Biochemist: The target is a cyanobacterial Hpt domain-containing protein: MGNCESMTSPIDWDYLAALSGGDREFEMELLQTFVEDAQERLQTLANAVNQGNIEQIKRDAHHLKGASGNVGITAMQTIAAQLEQSTTPQTLAQAKALVEELQRLFATVASEVSA

The starting binder is a nanobody, numbered sequentially along its chain: QVQLQESGGGLVQAGGSLRLSCAASGSISNIFVAGWYRQAPGKEREFVAGILIVGRTKYADSVKGRFTISRDNAKNTVYLQMNSLKPEDTAVYYCAVSEHISGRSRWRNPDEYDYWGQGTQVTVSS

Computed backbone of the complex, before any changes:
């Protein structure tokens, strides 16, 4: 059974190489720092959605947007930006779906960083 | 809005030590890079030390071996330990942070920093 999905990595290695000037150890340090930080923040974000805490959702989303952008994980950055900008008490179901998508993307990133 | 509050400045005799703190509050996402700058009367503001989110550091030659920058990411706080102080270290010390870096090791460039503190006075008497 072949896996043809390697082209769809959420990690933009060209961006990281440009940022680092080709320093691969620095690139891995950035990614490892991101994974540790995002894992904790995604947990608090999920809790905030379950509690309907709009202000906490926006704060956690703001954090994830910045952290993802710093390491070139544009897919997560985009979803976090949408959460930050569009979440209201009336859109909590949508926010939950976006957090679930963030969690799926994060799992892929974390797997790639640990491989 | 992000606010930076420096503390720990004061008057010290030459050879003494001080520890500066810089606490970031407000709507900050990450401190990707933090730095300390200083400005003596009649001089331009100069880079003292910088630290990246991953812990890498850089120092001005004039303070290398005497000053140590560190950070506590959980508290969004940056520190500058200043040992073996000299009268020439007398200045207002400013904390600066950015949530990004433009990717050319530009952390010596003050334009890379989005937020600045109001400064804390360090005076080293002979």
């Amino acid at each position: 059974m072949g896996n043809c999905e390697s082209m769809t990595s959420p990690i933009d290695w060209d961006y990281l190489a440009a940022l680092s000037g080709g320093d691969r150890e620095f690139e891995m340090e950035l990614l490892q720092t991101f994974v540790e930080d995002a894992q904790e923040r995604l947990q608090t974000l999920a809790n905030a959605v379950n509690q309907g805490n709009i202000e906490q959702i926006k704060r956690d989303a703001h954090h994830l947007k910045g952290a993802s952008g710093n390491v070139g994980i544009t897919a997560m950055q985009t979803i976090a930006a949408q959460l930050e900008q569009s979440t209201t008490p009336q859109t909590l179901a949508q926010a939950k779906a976006l957090v679930e998508e963030l969690q799926r993307l994060f799992a892929t990133v974390a797997s790639e960083v640990s491989a | 809005q992000v606010q930076l509050q420096e503390s720990g400045g004061g008057l010290v005799q030459a050879g003494g030590s001080l520890r500066l703190s810089c606490a970031a509050s407000g709507s900050i996402s990450n401190i990707f890079v933090a730095g300390w700058y200083r400005q003596a009367p009649g001089k331009e503001r100069e880079f003292v030390a910088g630290i990246l989110i991953v812990g890498r550091t850089k120092y001005a030659d004039s303070v290398k071996g005497r000053f140590t920058i560190s950070r506590d990411n959980a508290k969004n706080t940056v520190y500058l330990q200043m040992n073996s102080l000299k009268p020439e270290d007398t200045a207002v010390y400013y904390c600066a942070v950015s949530e990004h870096i433009s990717g050319r090791s530009r952390w010596r460039n003050p334009d890379e920093y989005d937020y600045w503190g109001q400064g804390t006075q360090v005076t080293v008497s002979s």

Where do they meet?

Structural biologist: On a mostly helical surface. The target offers hydrophobic F26 and L30, acidic D23, E29 and D37, and a stretch running from R59 through H62 and H63 to N70 and V71. All the structures and binding outcomes here are computed, not measured. We compare each variant with the parent, the best design so far.

Biochemist: The binder's S102 and R106, in CDR3, make no lasting contact with the target. Should I expect S102G/R106G to boost binding?

Structural biologist: No, expect a steep decline, with no reliable pose predicted. The contacts don't explain it, though two glycines might make the loop too flexible.

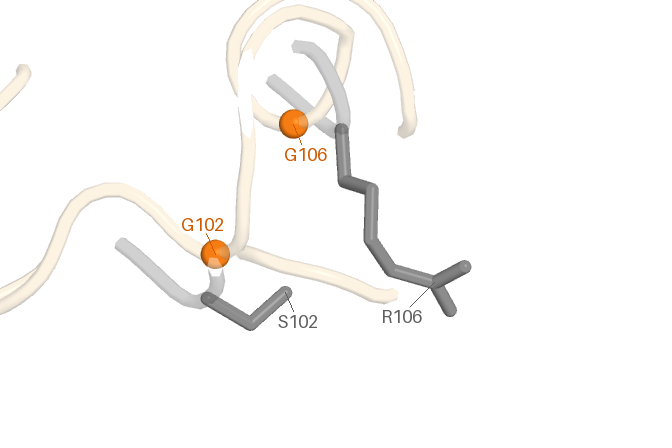
S102G/R106G, with no target residue near enough to draw; close-ups show old side chains in gray, new ones in orange and target residues in blue. Here and below, any dashes link polar atoms that lie close in one sampled model; some don't hold up in repeat predictions, and the text doesn't count them.

Biochemist: In CDR1, N30 hydrogen-bonds to target H63, and F32 rests against target L30 and N70. Does N30L/F32D impair binding?

Structural biologist: Yes, predicted binding is badly impaired, and the complex becomes uncertain. Replacing an aromatic ring with a charge beside a leucine could be costly, but this pair can't separate the mutations.

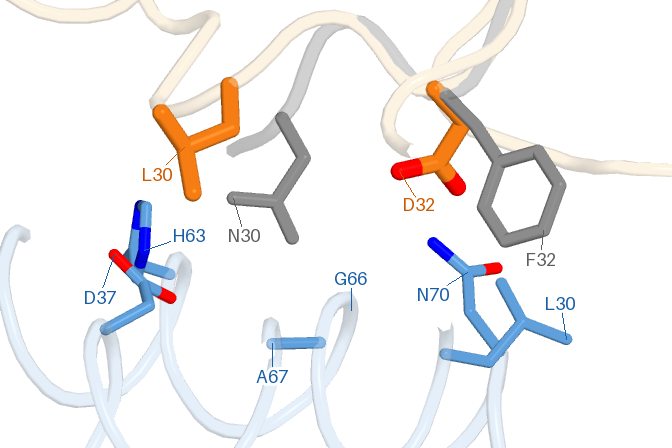
N30L/F32D overlaid on the parent's pose, near target L30, H63 and N70.

Biochemist: R56, in CDR2, forms salt bridges with target D23 and E29 and lies against F26. Might the R56K variant bind more poorly?

Structural biologist: Yes, far poorer binding is expected, with no dependable pose. Charge alone seems insufficient. Arginine's broad, flat guanidinium can span two carboxylates and lie on a ring, which lysine probably can't reproduce.

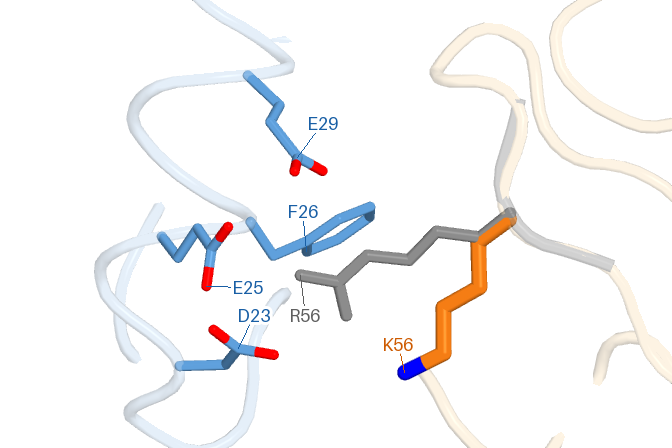
R56K overlaid on the parent's pose, near target D23, F26 and E29.

Biochemist: Also in CDR2, I53 sits against target T33. Should I expect I53K to boost binding?

Structural biologist: No, expect a large drop; the binder can't be placed with confidence. A flexible, charged chain may be a poor substitute for compact hydrophobic packing, even with target D37 nearby.

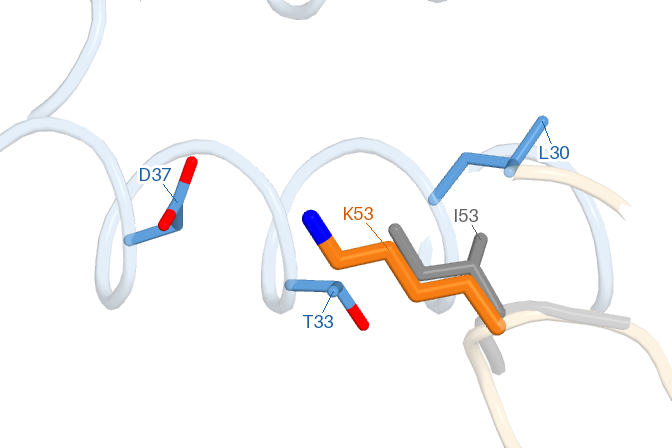
I53K overlaid on the parent's pose, near target L30, T33 and D37.

Biochemist: Back to the binder's N30 and its hydrogen bond to target H63. Does N30D impair binding?

Structural biologist: Yes, severely in the prediction, which gives no trustworthy pose. The shape hardly changes, so I suspect the lost hydrogen-bond donor or the negative charge near target D37.

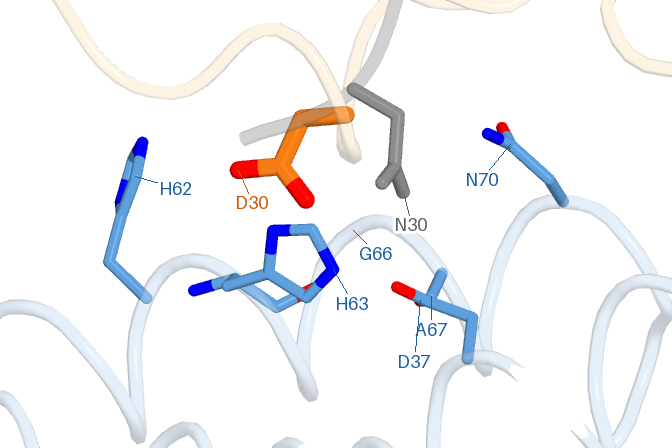
N30D overlaid on the parent's pose, near target D37, H63 and N70.

Biochemist: R104, in CDR3, has no consistent partner on the target. Might the R104H variant bind more poorly?

Structural biologist: No, it should bind better, and it becomes the parent. H104 lies against target S20 and F26, and its backbone hydrogen-bonds to that of target L19. The shorter ring probably lets the loop settle onto this edge of the site.

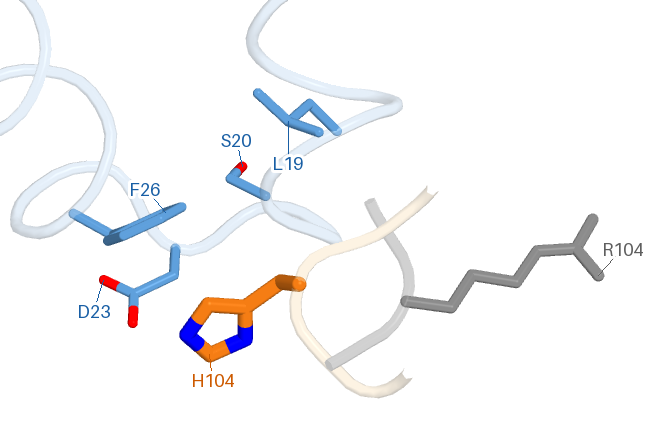
R104H, with the old binder overlaid on the new pose, near target L19, S20 and F26.

Biochemist: In this parent, N30 only grazes target H63, G66, A67 and N70. Should I expect N30L alone to boost binding?

Structural biologist: No, expect essentially no change, so the parent stays. The leucine packs against target D37, H63 and A67. The binder's S29 shifts from target H62 toward G66, trading its backbone hydrogen bond to H63 for bonds to the backbone of H63 and A67, while the binder's S27 loses its bond to H62. Gains and losses may cancel. This also points to F32D as the earlier problem, although the parent was different.

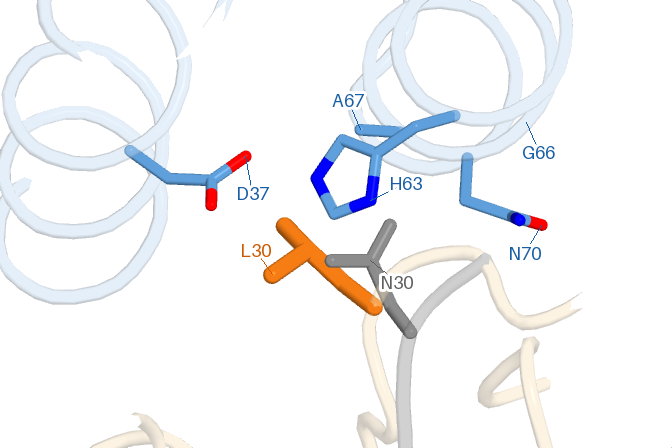
N30L, near target D37, H63, G66, A67 and N70.

Biochemist: N30 still makes its light contacts, and R56 still bridges target D23 and E29. Does N30S/R56H impair binding?

Structural biologist: Yes, predicted binding falls sharply, with no settled pose. Histidine is shorter than arginine and mostly neutral, so it probably can't hold both acids. The serine's share is unknown.

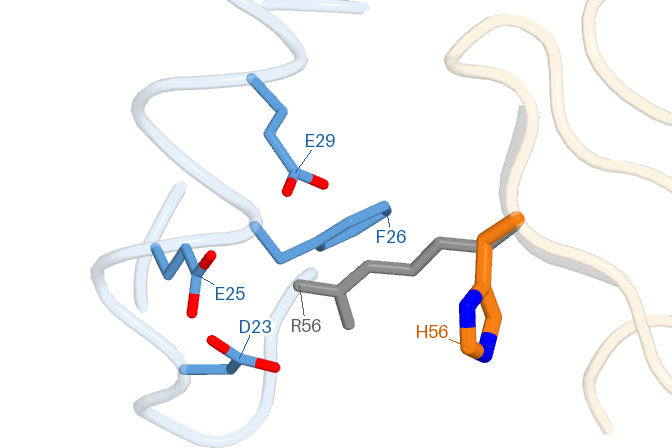
R56H overlaid on the parent's pose, near target D23, F26 and E29.

Biochemist: L52, in CDR2, touches target F26, and E99, in CDR3, makes a backbone hydrogen bond to target N70. Might L52Y/E99L bind more poorly?

Structural biologist: Yes, much poorer binding is expected, and the pose is unresolved. Tyrosine may crowd F26, or leucine may disturb the loop presenting that backbone. Either could be responsible.

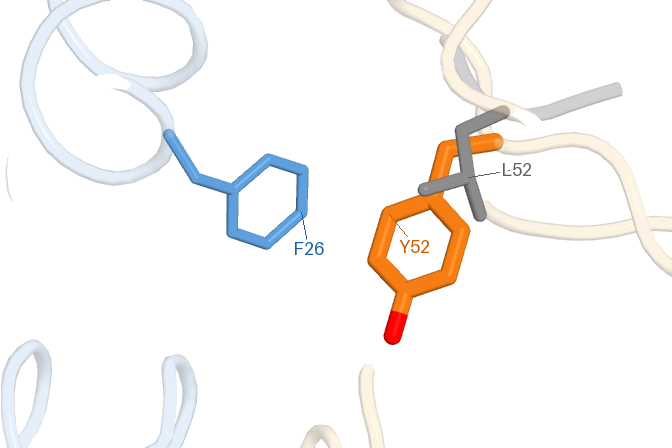
L52Y, beside target F26.

Biochemist: Take R56, with its salt bridges, and E99, with its bond to target N70. Should I expect R56H/E99R to boost binding?

Structural biologist: No, expect a major decline, without a credible pose. An arginine elsewhere apparently can't replace R56, though the charge reversal at 99 could do harm of its own.

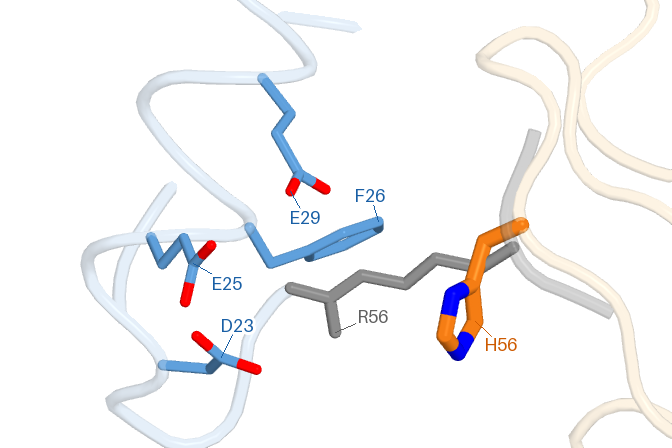
R56H overlaid on the parent's pose, near target D23, E25, F26 and E29.

Biochemist: S29, in CDR1, touches target H62 and makes a backbone hydrogen bond to H63, while R56 pairs with the acids and covers target F26. Does S29Q/R56L impair binding?

Structural biologist: Yes, heavily, and no convincing complex is predicted. Leucine might cover F26 but cannot form salt bridges. Since every replacement of R56 has fared badly, this says little about glutamine.

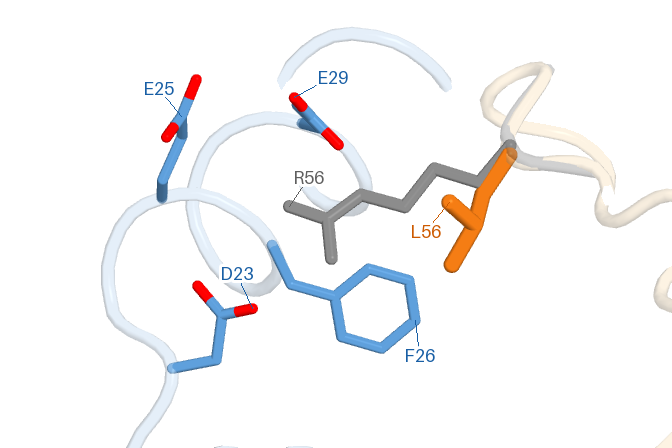
R56L overlaid on the parent's pose, near target D23, F26 and E29.

Biochemist: S29 sits by those target histidines, and I53 now just brushes target L30 and T33. Might S29R/I53V bind more poorly?

Structural biologist: Yes, far weaker binding is expected, with the placement uncertain. Arginine may be too large against the helix, and would bring positive charge near target R59. Trimming I53 could contribute too.

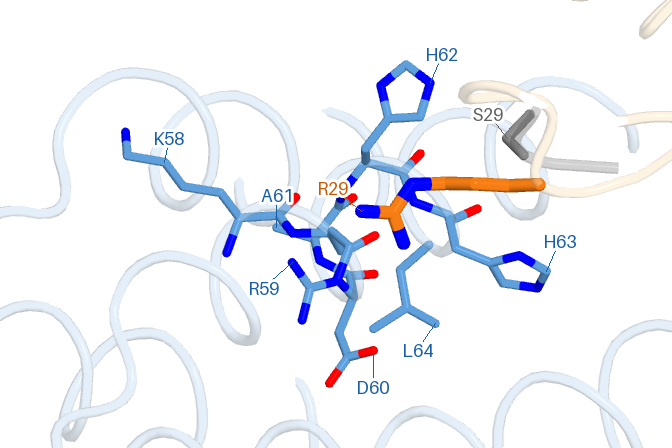
S29R overlaid on the parent's pose, near target R59, H62 and H63.

Biochemist: S27, in CDR1, makes a backbone hydrogen bond to target H62, and N30 skims the region around target H63. Should I expect S27M/N30L to boost binding?

Structural biologist: Yes, a boost is likely, and this becomes the parent. M27 lies along target R59 and H62, and the leucine again meets target D37, H63 and A67. The binder's S29 leaves H62 to bond with the backbone of H63 and A67, and its F32 gains contact with A67. Since N30L alone was neutral, methionine seems to make the difference, perhaps by replacing the lost H62 contact with packing. It may still need the leucine.

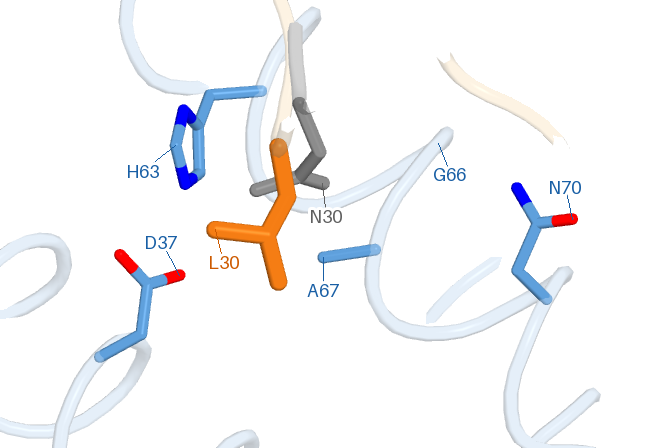
N30L, near target D37, H63 and A67.

Biochemist: Now M27 packs against target R59 and H62, and S29 bonds to the backbone of target H63 and A67. Does M27L/S29T impair binding?

Structural biologist: Yes, predicted binding is weaker, so the parent stays. L27 keeps methionine's partners. T29 presses against target H62, H63 and G66 without serine's hydrogen bonds, and the binder's F32 loses target A67. Threonine's extra methyl may displace the loop, though I can't exclude an effect of L27.

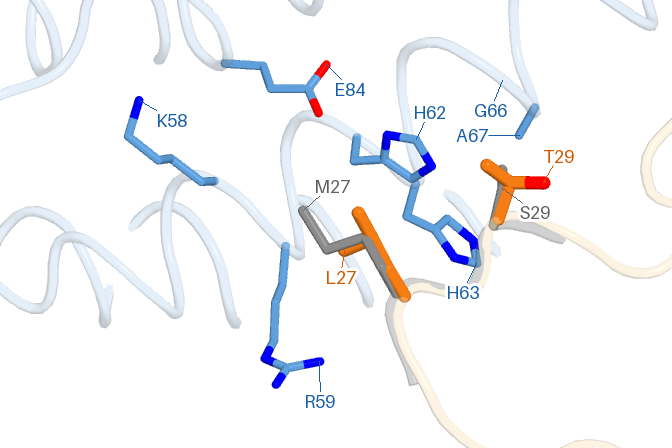
M27L/S29T, near target R59, H62, H63, G66 and A67.

Biochemist: I28, in CDR1, makes only slight contact with target H62 and H63. H104 hydrogen-bonds to the backbone of target L19 and S20 and rests on S20. Might I28L/H104P bind more poorly?

Structural biologist: No, it should bind better, and both mutations carry forward. P104 gives up those hydrogen bonds but packs against target S20 and F26, while L28 only skims target R59, H62 and H63. The binder's H100 gains contact with target N70, although its S29 loses the bond to A67 and its L52 leaves F26. Proline may stiffen CDR3 in a useful shape, but neither mutation is isolated.

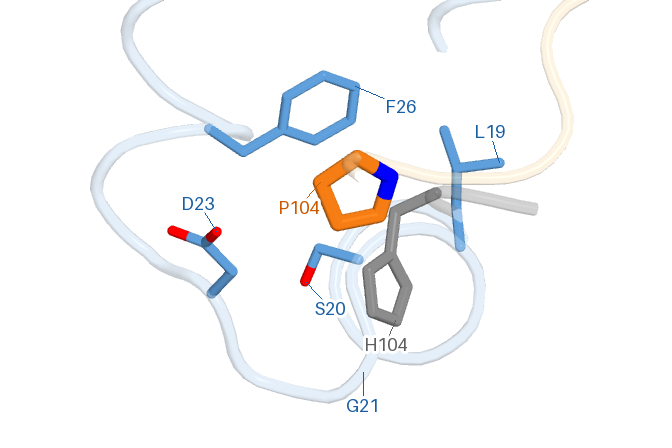
H104P, near target L19, S20 and F26.

Biochemist: The binder's L30 nestles against target D37, H63 and A67, and S102 barely reaches target L19. Should I expect L30F/S102Q to boost binding?

Structural biologist: No, expect a large decline. F30 keeps target D37 and A67 but loses H63, and Q102 finds no lasting partner. The binder's F32 also loses target A67, and its H100 loses N70. The ring may be too bulky, although glutamine could also unsettle CDR3.

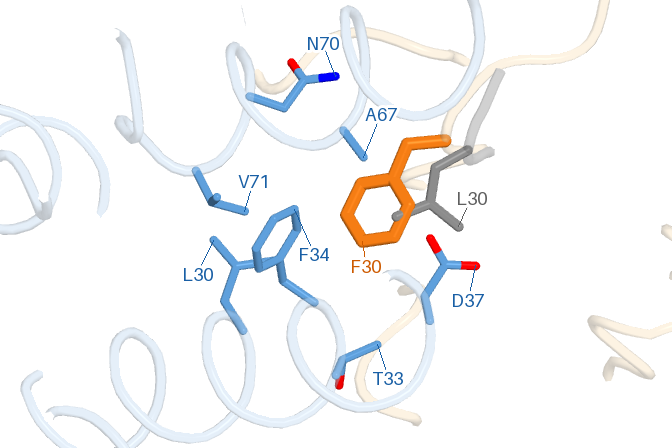
L30F, near target T33, D37, A67 and N70.

Biochemist: Which design comes out best overall?

Structural biologist: The one carrying S27M/I28L/N30L/R104P. It is predicted to bind far better than the start, with a confidently modelled interface: QVQLQESGGGLVQAGGSLRLSCAASGMLSLIFVAGWYRQAPGKEREFVAGILIVGRTKYADSVKGRFTISRDNAKNTVYLQMNSLKPEDTAVYYCAVSEHISGPSRWRNPDEYDYWGQGTQVTVSS

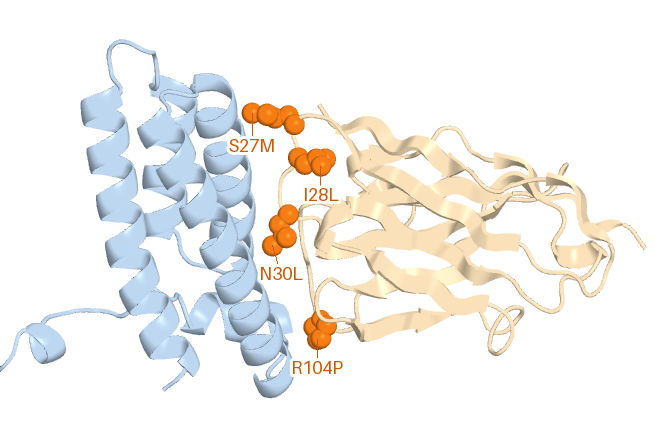
The final complex, with the target pale blue, the binder pale orange and side chains that differ from the start as orange spheres.

Biochemist: So what does this target want from a binder?

Structural biologist: In CDR2, the predictions favor arginine at 56, bridging target D23 and E29 beside F26. Next to it, hydrophobic I53 meets target T33, and V54 covers target F26, E29 and L30.

In CDR1, they favor methionine at 27 along target R59 and H62, a small serine at 29 bonding to the helix backbone, and leucine at 30 in combination with that methionine. Aromatic F32 covers target L30, A67, N70 and V71.

In CDR3, they favor a compact ring at 104 against target S20 and F26, with proline in the best design. The binder's E99, H100 and I101 gather around target N70, and I101 also reaches F26.

They argue against replacing R56, even with lysine, and against aspartate at 30 or lysine at 53. With less certainty, because these came in pairs, avoid aspartate at 32, larger residues at 29, aromatic bulk at 30 or 52, replacing E99, and glycines at 102 and 106.